# Sequence changes in a minibinder against a Desulfovibrionaceae NUDIX hydrolase

The target was a NUDIX hydrolase from Desulfovibrionaceae.

Target sequence: MKGVGIDGCRGGWFAVWTGDGARWECALYPDMAAVWRDHSDAAVLFADIPVGLPDQGTRLADGLARQRLGPRGASVFNVPARQAALAMGREDTPSAVRKAAARDANRKLSGKSLSEQSLCIVPKILEVDAFLLATPEARGRVFEAHPEVCFSLAGGAPMVYSKKEFLGGLERLRLVEQRIADAQAMLADARGRYPRTAVATDDMLDAMILAASAACCQGRPTPMPDPPERDGTGLPMAIWYHDFNNC

Starting binder sequence: SRSLSSEEIRDRVLIDLLAETRAFERRMRRRARERGEDPDSDSDADNIDESELRSARRAFDRIVEAAR

Folding the sequences together gives this model.
């Protein structure tokens, strides 16, 4: 089955896909709607972005993912409550005011502040949230996935190094190469097409492992937790995965 | 254009990983010191010397060997 792996980056969304498990392709897209227009025939699209925002409290998925990832658990950030995320979408408000309002709202709704890293991805969270609310046919096809969870399943244990370390890049490249025979050629080709400021090599590796997982799951990814919680709009709050041993 | 050898492709990927590590480390130093300088990641790639690339090749070979 066709599977797509999608990672957020400065240039938008980097997508990797295969129709048949043998030929692998990639492209940089400006938004998730553009990804969907090209790939709405995919059974599974895995995206490294939170789907589903709690009205209050925190998501079980995040705690479970942190537990699973052990030393890589820091890669699982706090997902904002919906109203805290929406504070970041007020375009007529200065950035510092939006961030302060989002942090204040999240403390009131969930008892937690938001890191600068979490606040930086909120615009992409809101983009995908709006896209899924507007596009019912994408629900149950576009799934939240986490590259570190996929790498852990591919390697049998959490990655030893951060993806920002050179050895972390090498250990991730090694696992991607086991699933995508021409992985290095794809990376070199994509680097020739897109500047480093638009998409980093670690973003490309993340999208590649998500794509390998999506292609392997045969339309049946596993949610964490199972069953997933639901947010106030009906979206599942889960991190989805597939065990590479079940290809 | 000429097709790249597998060694040339590998070296390009290793250079990208090295350069991005350097760019990340420079960003972390800048945030800690609050200087406002932002190193160009293409400039980091140009500054990878042959000794660093040889070390990167050896590290890659060890990871490939260890995964067997």
């Amino acid at each position: 089955m066709k599977g797509v792996g999608i990672d957020g980056c400065r240039g938008g969304w980097f997508a990797v896909w295969t129709g048949d498990g043998a030929r692998w392709e990639c492209a940089l897209y400006p938004d998730m709607a553009a990804v969907w227009r090209d790939h709405s025939d995919a059974a599974v699209l895995f995206a490294d972005i939170p789907v589903g925002l709690p009205d209050q409290g925190t998501r079980l998925a995040d705690g479970l993912a942190r537990q699973r990832l052990g030393p890589r658990g820091a890669s699982v950030f706090n997902v904002p409550a919906r109203q805290a995320a929406l504070a970041m979408g007020r375009e007529d408000t200065p950035s510092a005011v939006r961030k302060a309002a989002a942090r204040d709202a999240n403390r009131k709704l969930s008892g937690k502040s938001l890191s600068e890293q979490s606040l930086c991805i909120v615009p992409k969270i809101l983009e995908v949230d709006a896209f899924l609310l507007a596009t019912p046919e994408a629900r149950g096809r576009v799934f939240e996935a986490h590259p570190e969870v996929c790498f852990s399943l591919a390697g049998g244990a959490p990655m030893v190094y951060s993806k920002k370390e050179f050895l972390g890049g090498l250990e991730r490249l090694r696992l991607v190469e086991q699933r995508i025979a021409d992985a290095q050629a794809m990376l070199a080709d994509a680097r020739g097409r897109y500047p480093r400021t638009a998409v980093a090599t670690d973003d490309m590796l993340d999208a590649m492992i998500l794509a390998a997982s999506a292609a392997c799951c045969q339309g049946r990814p596993t949610p964490m937790p199972d069953p997933p919680e639901r947010d106030g709009t009906g979206l599942p709050m889960a991190i989805w995965y597939h065990d590479f041993n079940n290809c | 254009s000429r097709s790249l050898s597998s060694e040339e492709i590998r070296d390009r990927v290793l250079i990208d990983l090295l350069a991005e590590t350097r760019a990340f480390e420079r960003r972390m130093r800048r945030r800690a010191r609050e200087r406002g300088e932002d190193p160009d990641s293409d400039s980091d790639a140009d500054n990878i010397d042959e000794s660093e690339l040889r070390s990167a090749r050896r590290a890659f070979d060890r990871i490939v060997e260890a995964a067997r």

Every structure and binding outcome here was computed from modelled complexes, and none was measured.

## Trial 1: L17Q + E20Y + A45Q

Given L17Q + E20Y + A45Q, expected binding was greatly diminished, so the starting design stayed as the template. Binder Leu17, on helix 1, had rested against target Phe166, Gly169 and Thr201. Binder Glu20 had paired with target Arg191 and hydrogen-bonded to Thr201, while binder Ala45 only grazed target Arg196. The variant could not be placed reliably, plausibly because it gave up a hydrophobic anchor and a charged one together.

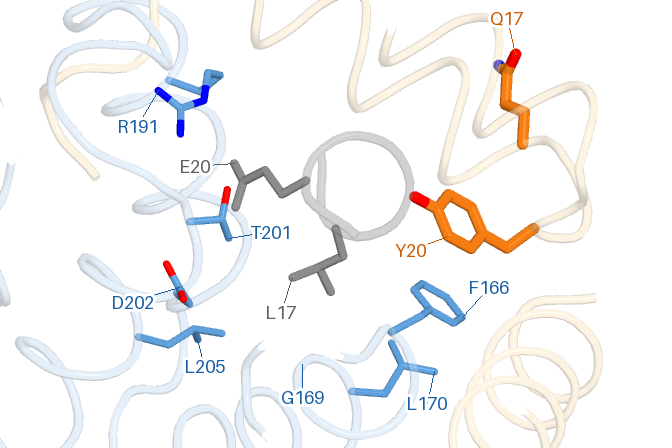
E20Y and L17Q overlaid on the template's pose, with old side chains gray, new ones orange and target residues, including Phe166, Arg191 and Thr201, blue. The close-ups each come from a single predicted structure, whose polar contacts are dashed; a bond that most other predictions lack is treated as absent in the text.

## Trial 2: A45E + A56I + V64N

The predicted effect of A45E + A56I + V64N on binding was about neutral, and the template was kept. Binder Ile56 touched target Phe166 as alanine had, binder Asn64 reached target Arg174, and binder Glu45 found no lasting partner. There seemed to be room for these side chains, but no net reward.

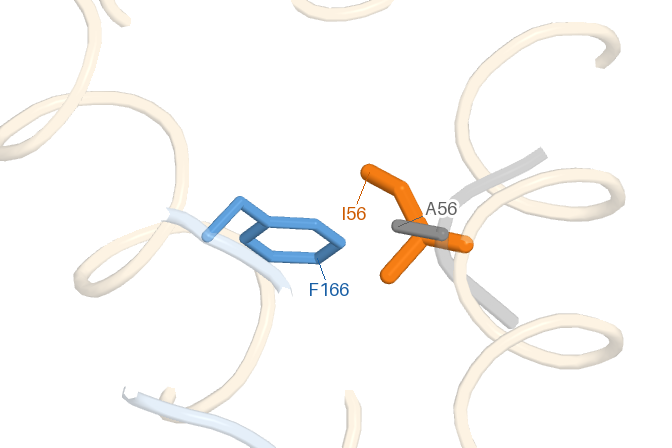
A56I beside target Phe166.

## Trial 3: T21A + F24H + G36T

Against the template, T21A + F24H + G36T won on predicted affinity, and all three changes were carried forward. Binder Thr21 had hydrogen-bonded to the backbone of target Phe166, whereas alanine nestled against target Glu165 and Phe166. Binder His24 kept phenylalanine's contact with target Lys164, and binder Thr36 stayed off the interface. Target Arg196 also switched its salt bridge from binder Asp42 to Asp46. A smaller residue 21 may have seated helix 1 better, though no change was tested alone.

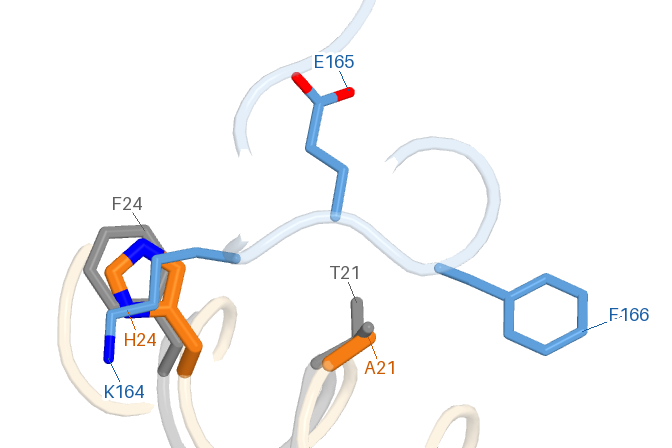
T21A and F24H with target Lys164, Glu165 and Phe166.

## Trial 4: I9A + V13W + D46E

The binder with I9A + V13W + D46E was predicted to underperform the template badly, and no convincing complex emerged. Binder Ile9 had covered target Gln184 and Ala185, binder Val13 had met target Gln184 and Leu187, and binder Asp46 had paired with target Arg196. Shrinking one helix 1 side chain while greatly enlarging another a turn away probably spoiled the fit.

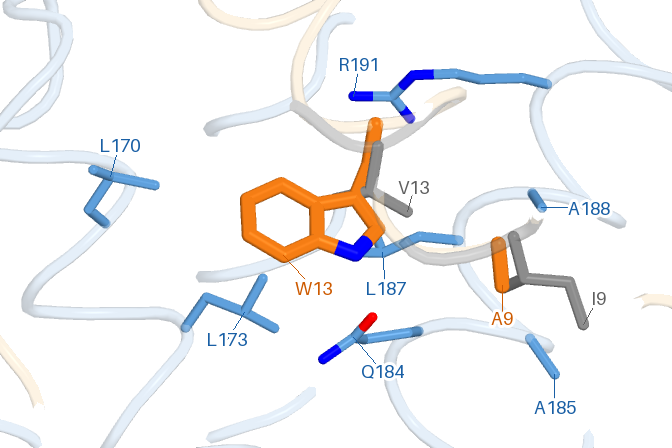
V13W and I9A near target Gln184, Ala185 and Leu187.

## Trial 5: L14M + D16N + L17K

L14M + D16N + L17K was a large predicted setback, with no dependable binding mode. Binder Leu14 had made only glancing contacts, but D16N removed the charge that paired with target Arg196. L17K introduced a charge where leucine had lain against target Phe166 and Gly169. Burying an unpaired lysine is costly, so either change could have contributed.

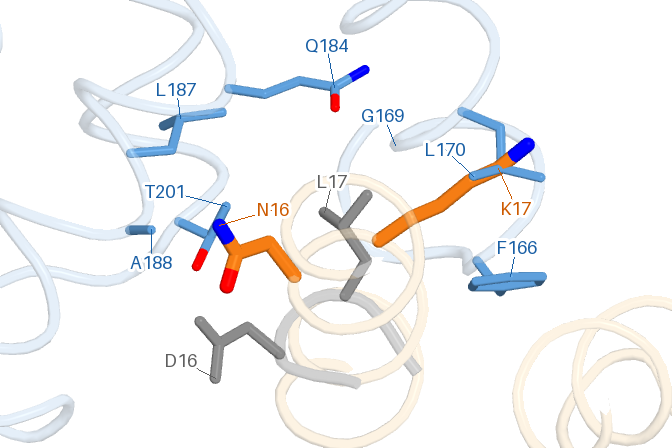
L17K and D16N overlaid on the template's pose, near target Phe166, Gly169 and Thr201.

## Trial 6: R10E + L14F + A67L

With R10E + L14F + A67L, modelled target engagement was reduced relative to the template. Binder residues 10 and 67 still touched target Gln184 and Arg174, respectively, and binder Phe14 leaned on target Leu170. Binder Asp16 gained a salt bridge to target Arg191, while binder Asp46 lost its own to target Arg196. These contacts did not clearly explain the decline.

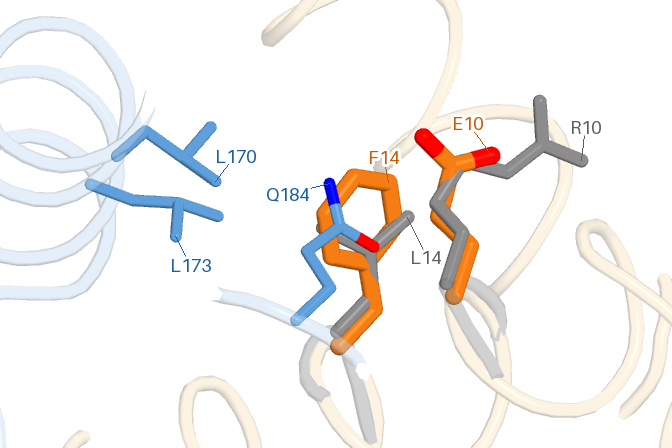
L14F and R10E with target Leu170, Leu173 and Gln184.

## Trial 7: V13Y + A21I + A56P

Given V13Y + A21I + A56P, binding was expected to be far weaker, and the binder's placement became uncertain. All three replaced residues had been small and in contact: binder Val13 with target Gln184 and Leu187, and both alanines with target Phe166. Tyrosine and isoleucine may have crowded their sites, and proline, lacking a backbone NH, may have distorted helix 3.

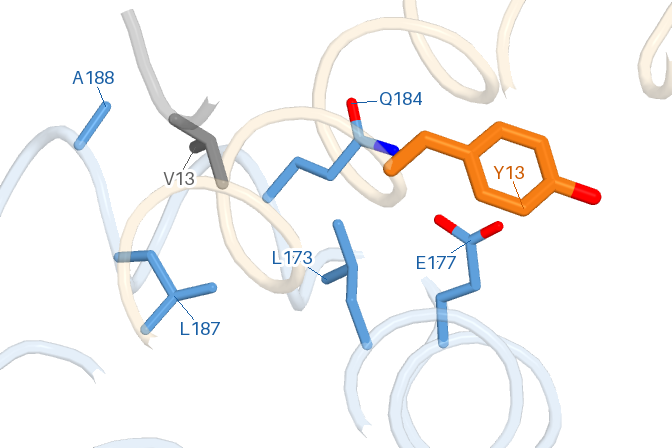
V13Y overlaid on the template's pose, near target Leu173, Gln184 and Leu187.

## Trial 8: D16E + L17A + A21M

The computed effect of D16E + L17A + A21M on binding was strongly unfavorable, leaving no trustworthy pose. D16E preserved the charge facing target Arg196. However, L17A removed most of a side chain that had met target Phe166, Gly169 and Thr201, and A21M added bulk one turn along. A cavity beside a bulge was a plausible cause.

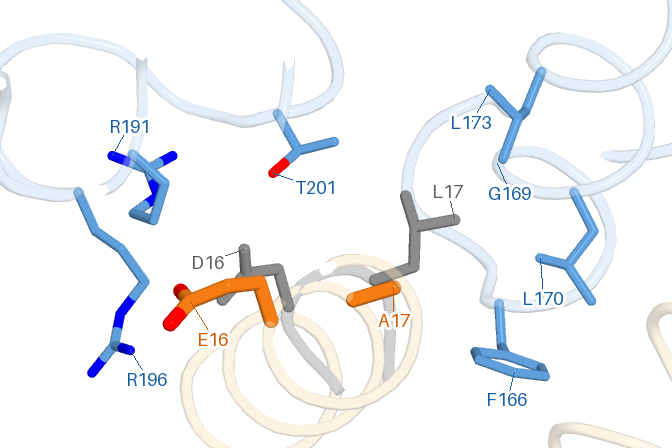
L17A and D16E with target Phe166, Arg191, Arg196 and Thr201.

## Trial 9: I15R + E65V + A67G

The I15R + E65V + A67G variant beat the template on predicted affinity and became the new template. Binder positions 15 and 65 had no stable target contact before or after. Binder Gly67 only brushed target Arg174 and Gln178, where alanine had packed against that arginine.

Contacts also shifted elsewhere. Binder Phe60 moved from target Leu170 and Leu173 to Gln184, binder Val64 picked up target Leu170, and binder Leu14 settled on target Phe166. The benefit may therefore have come indirectly, through repacking of helix 3, and could not be assigned to one change.

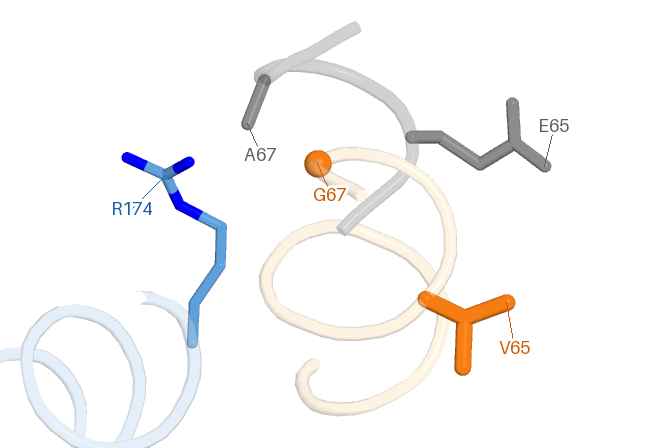
A67G and E65V with target Arg174.

## Trial 10: R10M + F60I + R68F

The binder with R10M + F60I + R68F underperformed the template in predicted binding. Binder Met10 gained contact with target Gln184, while binder residue 60 left it for target Leu170, which binder Val64 no longer reached. R68F removed a salt bridge to target Glu177 with nothing in return. Both the lost charge pair and the altered packing could have mattered.

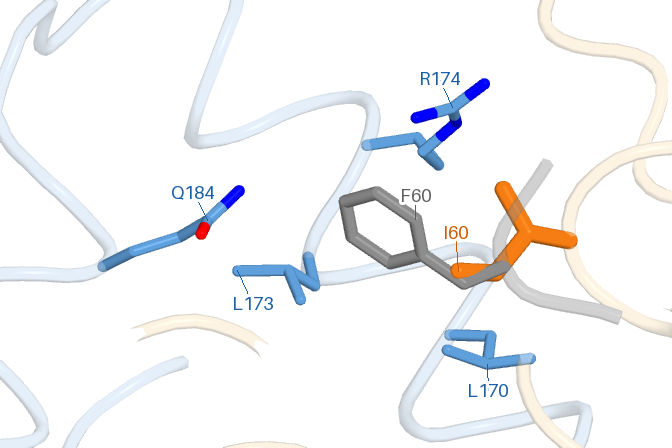
F60I among target Leu170, Leu173, Arg174 and Gln184.

## Trial 11: L14N + L17I + L18R

L14N + L17I + L18R was predicted to be a severe setback, and no credible docking resulted. All three binder leucines had gathered around target Phe166. Two became polar or charged, and the third became beta-branched, which probably dismantled the hydrophobic cradle around that ring.

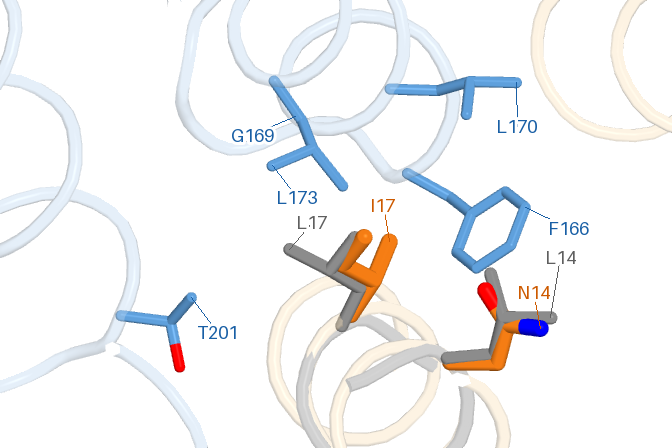
L17I and L14N near target Phe166, Gly169 and Leu170.

## Trial 12: H24N + D42Y + F60V

With H24N + D42Y + F60V, computed engagement fell below the template's. Binder Asn24 still met target Lys164, and binder Tyr42 made no persistent contact. Binder Val60, like isoleucine earlier, shifted from target Gln184 to Leu170. Binder Val64 lost target Leu170 and Arg174, and binder Arg68 lost target Glu177, suggesting that a smaller residue 60 unsettled the end of helix 3.

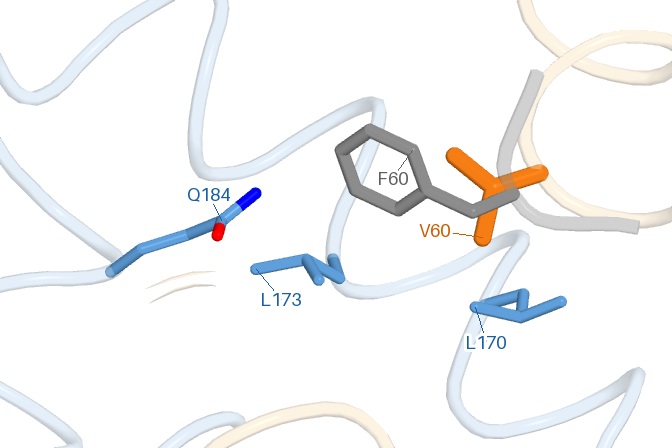
F60V with target Leu170, Leu173 and Gln184.

## Trial 13: D49S + S55R + I63Y

Given D49S + S55R + I63Y, expected binding was diminished. Binder Tyr63 kept isoleucine's contact with target Leu170 and added Leu167, while binder positions 49 and 55 remained outside the interface. Nothing in the contacts accounted for the loss.

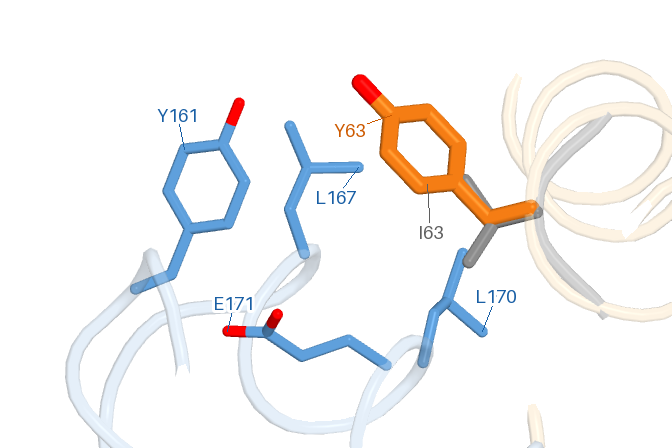
I63Y near target Tyr161, Leu167, Leu170 and Glu171.

## Trial 14: V13W + D46Y + I63Q

The predicted effect of V13W + D46Y + I63Q on binding was very unfavorable. Binder Trp13 added contacts with target Leu170 and Leu173 and a hydrogen bond to Gln184, while binder Gln63 abandoned target Leu170 for Arg174. Target Arg196 lost its salt bridges to both binder residue 46 and Glu20, and binder Leu17 came off target Thr201. Tryptophan's extra reach apparently could not offset these losses, and its bulk may have displaced helix 1.

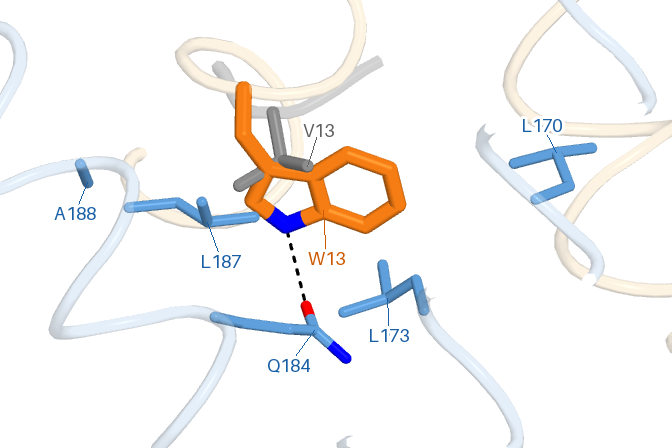
V13W with target Leu170, Leu173, Gln184 and Leu187.

## Trial 15: L18M + A21K + H24R

Against the template, L18M + A21K + H24R lost on predicted affinity. Binder Met18 and Arg24 retained their respective target partners, Phe166 and Lys164. Binder Lys21 even added a salt bridge to target Asp202 and a hydrogen bond to the target's Lys163 backbone. However, binder Leu14 left target Phe166, and binder Phe60 returned to target Leu170 and Leu173. Accommodating a long residue 21 may have cost more than its new bonds repaid.

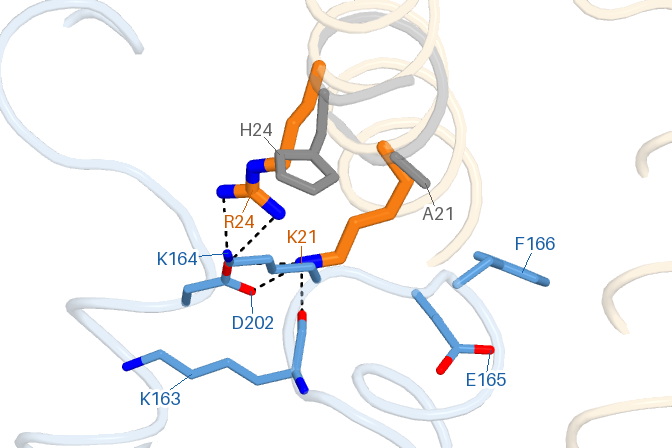
A21K and H24R with target Lys163, Lys164, Phe166 and Asp202.

## Trial 16: R10K + L18G + R68L

The binder with R10K + L18G + R68L was predicted to bind less well than the template. Binder Lys10 reached target Gln184, but binder Gly18 hardly met target Phe166, and binder Leu14 lost that ring too. The salt bridges from binder Arg68 to target Glu177 and from binder Asp46 to target Arg196 both disappeared. Thinner packing and weaker charge pairing were likely contributors.

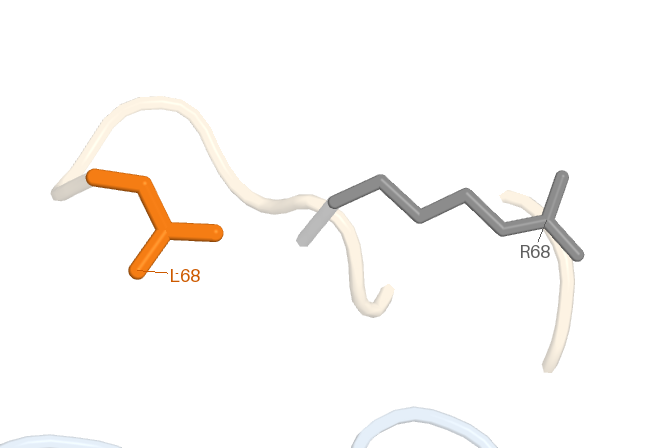
R68L with the template binder overlaid on the variant's pose and no target residue near enough to draw.

## Trial 17: A59L + R62Y + I63Y

A59L + R62Y + I63Y was a predicted setback. Binder Leu59 pressed against target Phe166 and Leu167, binder Tyr63 again met target Leu167 and Leu170, and binder Tyr62 had no steady partner. Binder Arg68 lost its salt bridge to target Glu177, perhaps because the added bulk shifted helix 3.

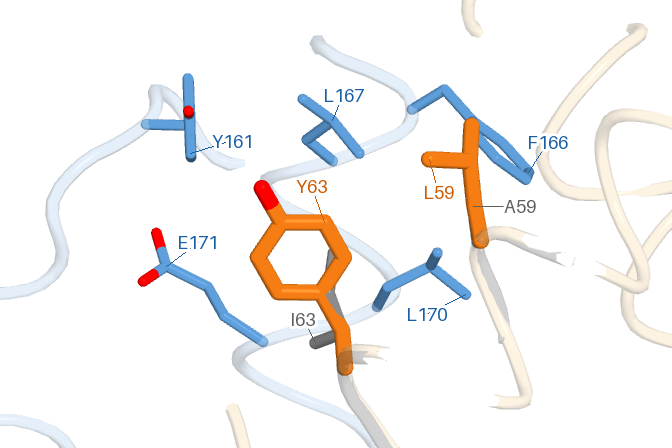
I63Y and A59L near target Phe166, Leu167 and Leu170.

## The final design: I15R + T21A + F24H + G36T + E65V + A67G

The best design came from trial 9 and included the changes from trial 3. It was predicted to bind far better than the start, with a confidently modelled interface.

Final binder sequence: SRSLSSEEIRDRVLRDLLAEARAHERRMRRRARERTEDPDSDSDADNIDESELRSARRAFDRIVVAGR

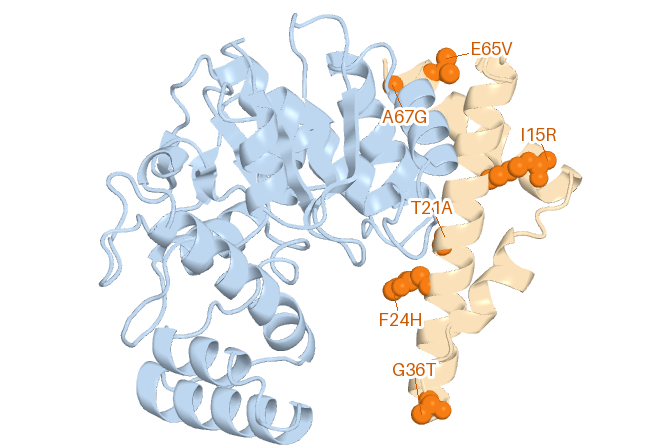
The whole final complex, with the target pale blue, the binder pale orange and side chains differing from the start as orange spheres.

## What this target wanted from a binder

The predictions favored a hydrophobic cradle around target Phe166, formed by binder Leu14, Leu17, Leu18, Ala21 and Ala56. Every variant replacing Leu17 fared far worse, even with isoleucine. Binder Ile9 and Val13 supplied aliphatic packing near target Gln184, and binder His24 lay against target Lys164.

They also favored complementary charges: binder Asp16, Glu20 and Asp46 facing the target's Arg191 and Arg196 patch, and binder Arg68 facing target Glu177. On helix 3, the preferred arrangement put binder Phe60 on target Gln184 and binder Ile63 and Val64 on target Leu170, with glycine at binder position 67.

Since changes always came in groups, rules for single positions remained inferences. Within that limit, the predictions argued against aromatics at binder position 13, bulky residues at 21, smaller branched residues at 60, tyrosine or glutamine at 63, and hydrophobic replacements for Arg68. They favored preserving the cradle and salt bridges over adding contacts with larger side chains.